The target is a phosphoribosyltransferase from Sphingomonadaceae: MNLHGIVYYRGKKTDAWDDQWRGEDYSARNLVKGLKGLTFNGSSTVTVGSTSYSISDTVEGRANALTVASIVIAGKIYGAGYKEVAIVPVPSSSHTDPSGMFVGRRIADAIQSLTDGKYTSSPVLYFHEAMPKSAGGGTRNPYLIQANLRFDGGQSLPASAVLIDDVCTTGAHLKAAQRFLSALGLQVADSFVVGRTARERPNSMFKVDIEEIDTSPGLFG

The starting design is a minibinder of 89 residues: SVSVSVESDDGNVEVNVQVFVPPFDDDDIVIMVILLVKFNGDDRKVVVFAKVSKDDDDVVEVKDLDVFSSKGGRSRLRLTIKVSSDDDD

Predicted complex (target, then binder):
Amino acid sequence: MNLHGIVYYRGKKTDAWDDQWRGEDYSARNLVKGLKGLTFNGSSTVTVGSTSYSISDTVEGRANALTVASIVIAGKIYGAGYKEVAIVPVPSSSHTDPSGMFVGRRIADAIQSLTDGKYTSSPVLYFHEAMPKSAGGGTRNPYLIQANLRFDGGQSLPASAVLIDDVCTTGAHLKAAQRFLSALGLQVADSFVVGRTARERPNSMFKVDIEEIDTSPGLFG
Amino acid sequence: SVSVSVESDDGNVEVNVQVFVPPFDDDDIVIMVILLVKFNGDDRKVVVFAKVSKDDDDVVEVKDLDVFSSKGGRSRLRLTIKVSSDDDD
Repeated sequence: MNLHGIVYYRGKKTDAWDDQWRGEDYSARNLVKGLKGLTFNGSSTVTVGSTSYSISDTVEGRANALTVASIVIAGKIYGAGYKEVAIVPVPSSSHTDPSGMFVGRRIADAIQSLTDGKYTSSPVLYFHEAMPKSAGGGTRNPYLIQANLRFDGGQSLPASAVLIDDVCTTGAHLKAAQRFLSALGLQVADSFVVGRTARERPNSMFKVDIEEIDTSPGLFG
Repeated sequence: SVSVSVESDDGNVEVNVQVFVPPFDDDDIVIMVILLVKFNGDDRKVVVFAKVSKDDDDVVEVKDLDVFSSKGGRSRLRLTIKVSSDDDD
């Protein structure tokens, strides 16, 4: 499964990043933090095409983070060859009510609105029980994550889908979601995240390389 | 540079155009066009994508779109997307 991202993101304070941050380092951080509703100081400007968006720790600044993420991910979905597709958001660690709101669903819903339903929000996944948060050292075992995933029987399984999430750290949640959907007969070839964590500061924060997540079953396991 | 024009077969259609060029890769350009269409008292949103190679010179994409009113009218829009190889540096 291919992994697409908008920005690199510093996953841990202990990661060895240069202490002298560039403007784009703050812009990438603020985009991810604004999207997640986390606190941060200052503001950043992110430009998409000819439009500039101010991203700050305000209602408007957070709405702009969502707008930027939605535009760029919609463009990446199209660039990957999808004219129409369902977007399946990976559930947040506390998403146990299938009708509940979570960050992945907020992004999927915004893309559906932006694209007038060419890309549809399909929040069909939830957890049976709350999972440990990834930022707090949550599980990296895709088999344990997959065992806790549930399909919302009140919804229909889409004919084709892509995965979406806010941040990718190890890829364990994306792998688990892909394996879970594959077991239901739905193959997912592409996943899209806003922030891809990096252990070292990359030369460009807004040029995220496409990666492969190995979702094949192990030969012996 | 990117330019977008819209033609309608019905003079009672008002169209506002927004163009986005989201970052994609080094070889290709993705263009997202949002049309805000006012037709027979209805507001409609139409989204159109195009993908062109950065190596191509002077690309023209033409898309024909149907817009329907809740009151039963139909209008055809012709969207033209022109991508020029002119340098912006």

The site centres on the target's helical stretches from Ile71 to Ala80 and from Ser113 to Thr115, bordered by strand and loop residues including His4, Val48, Tyr53, Lys118, Tyr119 and Ile210. All structures and binding effects here are computed rather than measured, so they may be mistaken. Each mutant is built on and compared with the incumbent, the best design so far. At first that is the starting design, which has no reliable modelled position on the target.

Does V15I+F24Y weaken binding? No, it is predicted to strengthen it. Both mutations lie in the binder's second strand, and the model now settles on a pose. Ile15 makes no lasting contact, while Tyr24 rests against the target's Lys76 and Gly79. It also hydrogen-bonds to the backbone of Gly79 and, through its own backbone, to Lys76. Tyrosine adds a hydroxyl to phenylalanine's ring, which may help anchor it, but neither mutation is tested alone. Both carry forward.

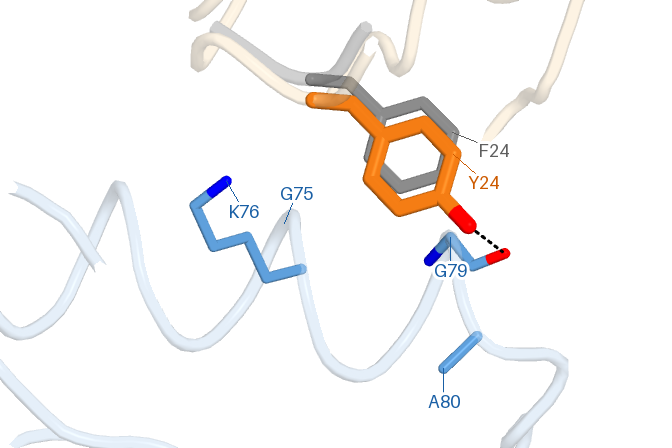
F24Y beside the target's Gly75, Lys76, Gly79 and Ala80, with the old side chain gray, the new one orange and target residues blue. Dashes in these pictures mark polar contacts in a single prediction; only those that persist from model to model count as bonds in the text.

Would ordering P22I give you a better binder than you have now? Yes, a far better one, by prediction. In the second strand, Pro22 touches only the target's Gly75, whereas Ile22 also reaches Ile71 and Val72. Its branched hydrocarbon probably covers this nonpolar helix face more fully, and removing proline may also regularize the strand.

The binder's neighbouring residues adjust too. Pro23 leaves Val72, and Tyr24 gives up its hydrogen bond to Gly79 while gaining contact with the target's His4, Ala80 and Ile210. This mutant becomes the incumbent.

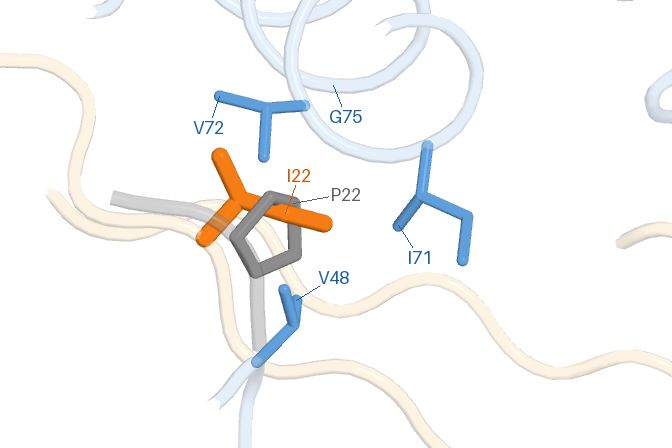
P22I with the target's Val48, Ile71, Val72 and Gly75.

Does V62I+S69D reduce the binder's affinity? Yes, predicted affinity falls. Both positions are in the fifth strand and have no stable target contact before or after, yet the interface shifts. The binder's Val47, Phe49 and Lys51 lose the target's Thr115, Tyr119 and Tyr78, respectively, while its Phe20, Val21 and Met32 pick up Tyr53, Gly49 and Ala74. The exchange seems a poor one, though the contacts do not show which mutation causes it, or how. The incumbent stays.

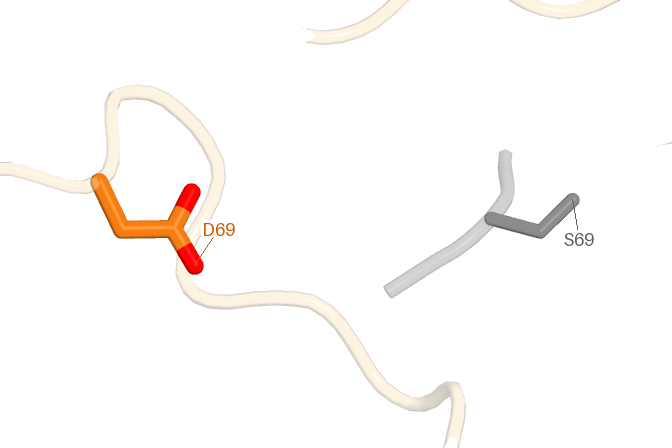
S69D, with the old binder overlaid on the new pose and no target residue near enough to draw.

What does L36Q do to binding? It leaves modelled binding about unchanged. A nonpolar side chain in the third strand becomes a polar amide, but neither engages the target, so the mutation is not kept.

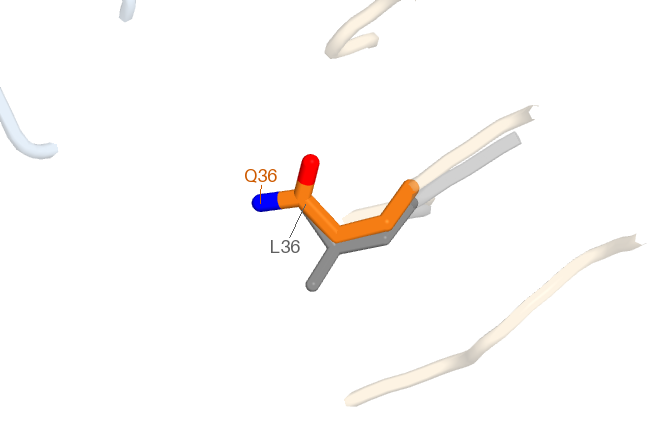
L36Q, with no target residue close by.

Is S75A+K82N likely to gain or lose affinity? Likely neither; affinity is expected to hold. The sixth strand loses a hydroxyl and a positive charge at positions that stay off the target. A salt bridge appears between the binder's Asp26 and the target's Lys207, without evident benefit, and the incumbent remains.

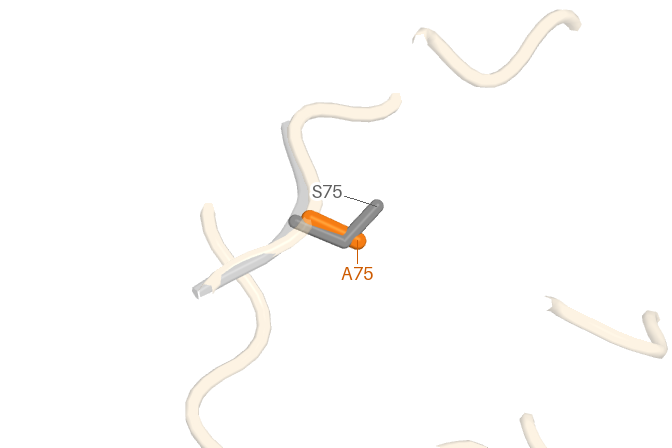
S75A, with no target residue within drawing range.

Does S8A+A50V weaken binding? No, predicted binding looks unaffected. Position 8, in the first strand, is out of contact as serine or alanine. Position 50, in the fourth, only grazes the target's Tyr78, even as the bulkier valine. Neither mutation is adopted.

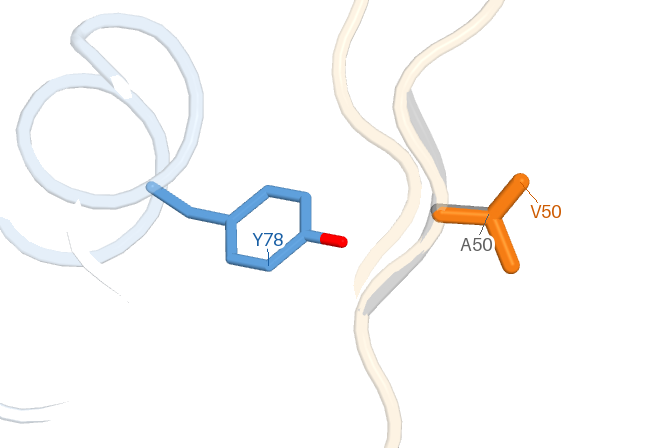
A50V near the target's Tyr78.

Would ordering A50V alone give you a better binder? No, the model suggests an equivalent one. Val50 again just brushes Tyr78, although the binder's Phe49 gains contact with the target's Ala74. Side chains alternate faces along a strand, so the added bulk probably points mostly away from the interface. The incumbent keeps Ala50.

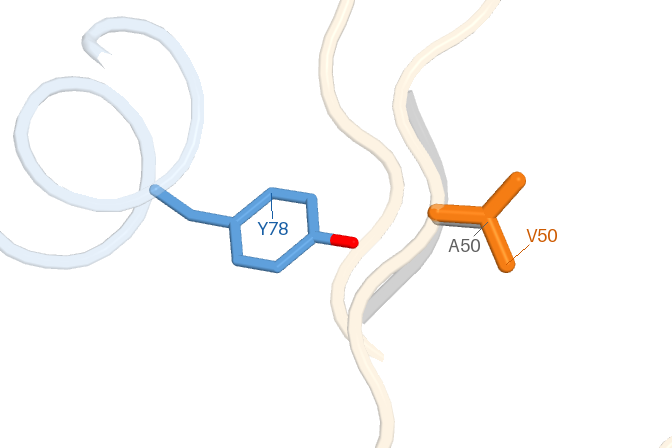
A50V as a single mutation, with the target's Tyr78.

Does D89N reduce affinity? No, computed affinity seems steady. The mutation removes a negative charge from the binder's terminal loop residue, which has no persistent target contact in either form. The bridge from Asp26 to the target's Lys207 reappears, but the incumbent stands.

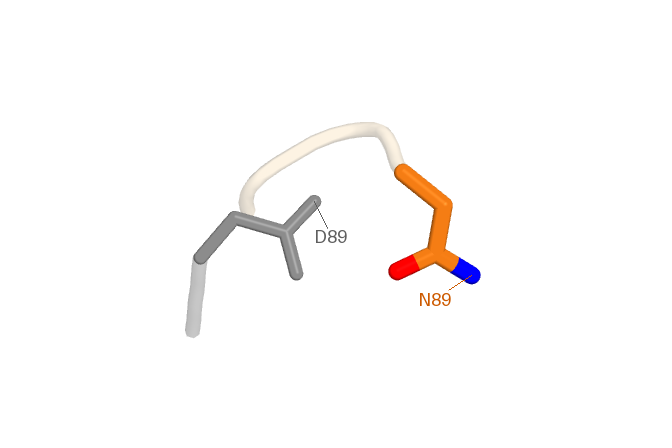
D89N, with the old binder superimposed on the new pose and no target residue nearby.

How does N16L+E61I affect binding? Predicted binding stays much the same. Polar residues in the second and fifth strands become hydrophobic, but neither old nor new side chains settle against the target, so there is presumably no extra burial at the interface. Asp26 again pairs with the target's Lys207, and the mutant is set aside.

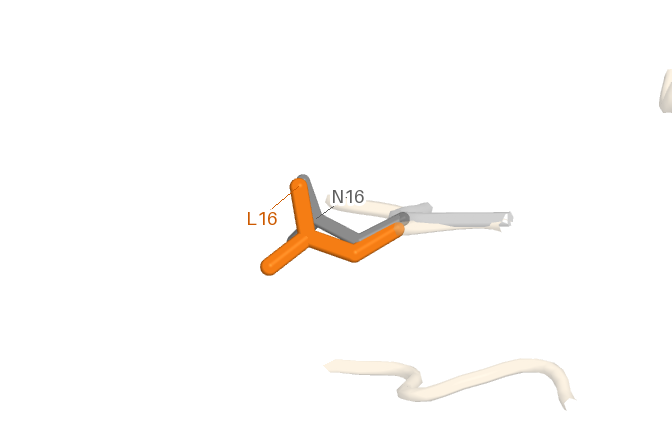
N16L from the double mutant, with no target residue in range.

Should K63V+L79V gain or lose affinity? Probably neither, according to the model. Valine generally suits strands, but these positions in the fifth and sixth strands remain clear of the target. The same Asp26 salt bridge forms, and the incumbent is unchanged.

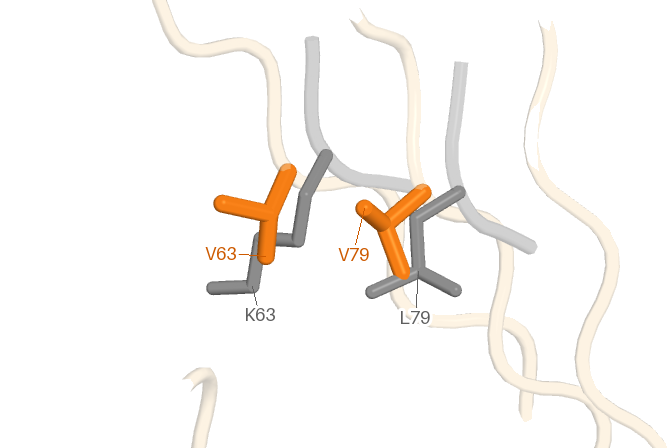
K63V+L79V, with no target residue close enough to show.

Does N16L by itself weaken binding? No, modelled binding looks about the same. Like the asparagine it replaces, Leu16 finds no steady partner on the target. This suggests that the earlier pairing with E61I was not hiding a benefit, and Asn16 stays.

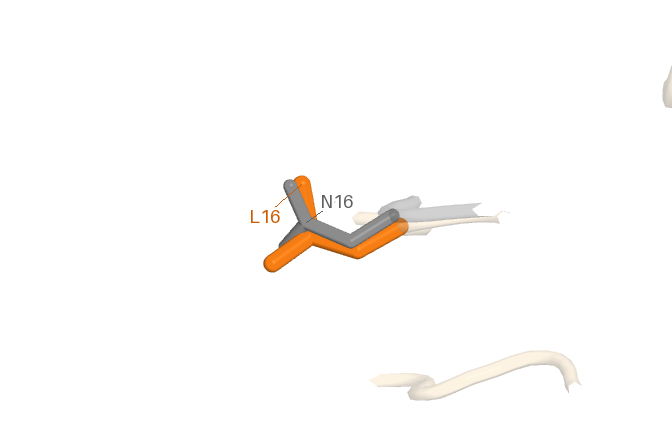
N16L alone, with no target residue nearby.

Would ordering Q18E give you a better binder? No, the prediction is for a comparable one. Gln18, in the second strand, skims the target's Tyr53, and the similarly shaped but charged glutamate loses even that. The contact appears to count for little, and the incumbent remains.

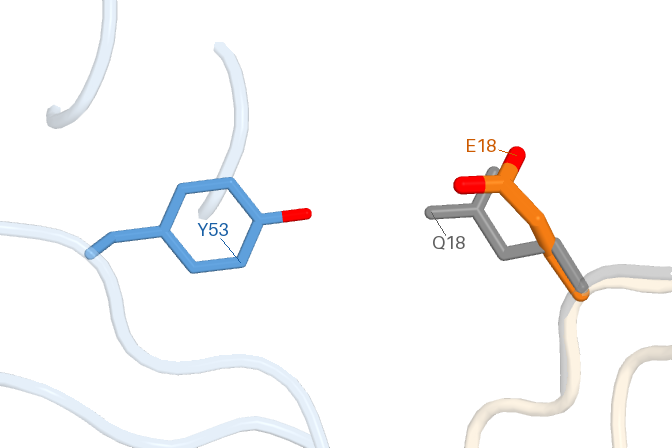
Q18E with the target's Tyr53.

Does Y24H reduce affinity? Yes, predicted affinity drops sharply. The binder's Tyr24 lies against the target's His4, Lys76, Gly79, Ala80 and Ile210. His24 keeps only Gly79, touching it and hydrogen-bonding to its backbone. The smaller, more polar ring probably cannot span this patch, and the hydrogen bond does not appear to compensate. Tyr24 is retained.

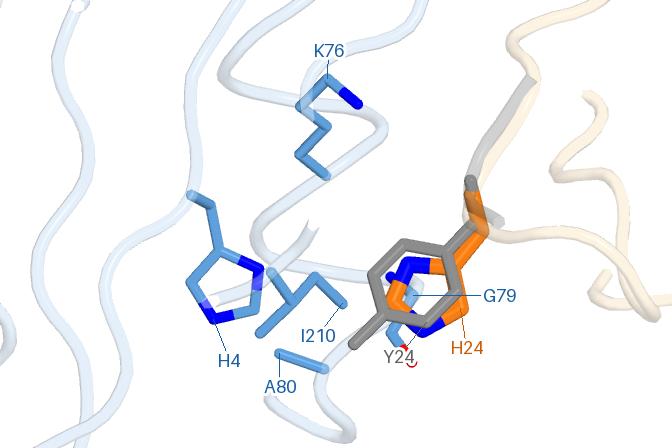
Y24H among the target's His4, Lys76, Gly79, Ala80 and Ile210.

What happens to binding with F49R? It is severely impaired in the prediction. Phe49, in the fourth strand, nestles against the target's Tyr78, Lys118 and Tyr119, whereas with arginine the model finds no dependable pose at all. A plausible reading is that the mutation removes aromatic packing against the tyrosines and brings a positive charge close to Lys118. The incumbent keeps Phe49.

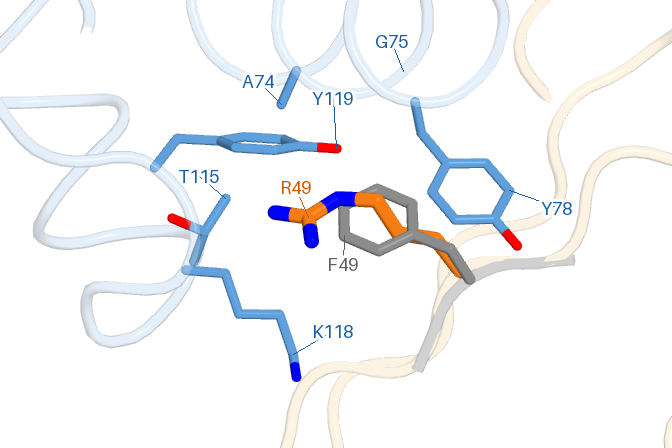
F49R overlaid on the earlier design's pose, with the target's Ala74, Gly75, Tyr78, Thr115, Lys118 and Tyr119.

Is M32E likely to gain or lose affinity? It is expected to lose affinity. Met32, in the third strand, contacts the target's Ile71 and Leu114. Glu32 keeps Ile71 and adds a hydrogen bond to the backbone of Gly75, but loses Leu114. The binder's Phe49 also picks up the target's Ala74. Placing a carboxylate in these nonpolar surroundings probably costs more than the new contacts return, so Met32 stays.

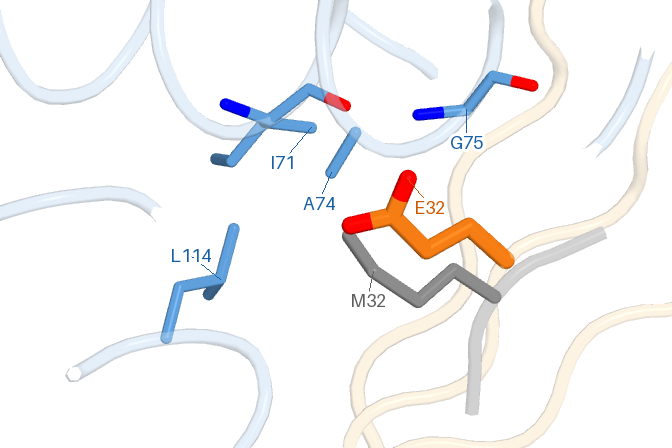
M32E with the target's Ile71, Ala74, Gly75 and Leu114.

Does D42E weaken binding? No, computed binding is essentially unaffected. This acidic side chain in the fourth strand grows longer and still has no steady hold on the target. Asp26 once more bridges to the target's Lys207, and the mutation is not taken up.

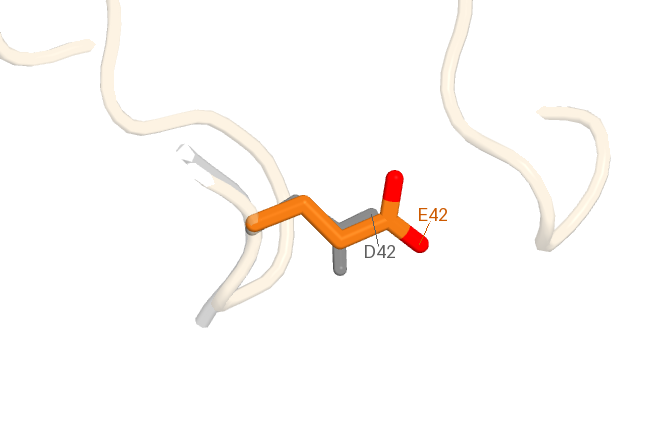
D42E, with no target residue near enough to draw.

Would ordering D27E+S53P give you a better binder? No, a roughly equal one is predicted. Position 27 lies in a loop and position 53 in the fourth strand, and neither engages the target before or after. Proline can disrupt a strand, but seems tolerated here. The incumbent stays.

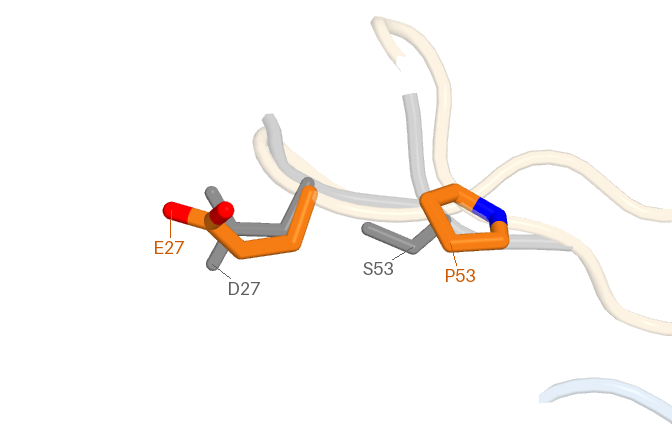
D27E+S53P, with no target residue in range.

The best design overall is V15I+P22I+F24Y, which has a confidently modelled interface and is predicted to bind far better than the start: SVSVSVESDDGNVEINVQVFVIPYDDDDIVIMVILLVKFNGDDRKVVVFAKVSKDDDDVVEVKDLDVFSSKGGRSRLRLTIKVSSDDDD

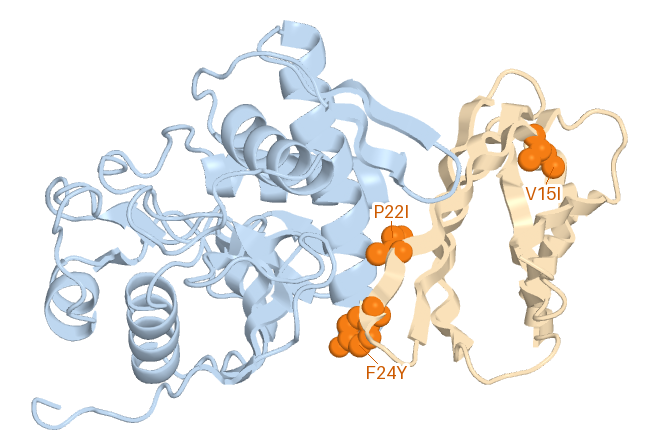
The whole final complex, with the target pale blue, the binder pale orange and the side chains that differ from the start as orange spheres.

For this target, the predictions favor a largely nonpolar sheet face laid across the helices. In the binder's second strand, they favor a branched hydrophobe, Ile22, over the target's Ile71, Val72 and Gly75, and a large aromatic, Tyr24, reaching from Lys76, Gly79 and Ala80 to His4 and Ile210. The third strand does best with nonpolar Met32 against Ile71 and Leu114, and the fourth with aromatic Phe49 against Tyr78, Lys118 and Tyr119.

Other binder residues support the modelled interface, though they are never varied. Phe20 meets the target's Val48 and Ile71, Val30 covers Gly75 and Tyr78, Ile34 meets Leu114, and Val47 meets Thr115. Lys45 hydrogen-bonds to the backbone of Ser113 and Leu114, while Lys51 lies along Tyr78 and bonds to the backbone of Gly79.

The predictions argue against proline at binder position 22, histidine at 24, glutamate at 32, arginine at 49 and the V62I+S69D pair. They give little reward to other changes away from the interface, or to the salt bridge with the target's Lys207. Above all, they favor keeping close nonpolar packing over trading it for an isolated hydrogen bond.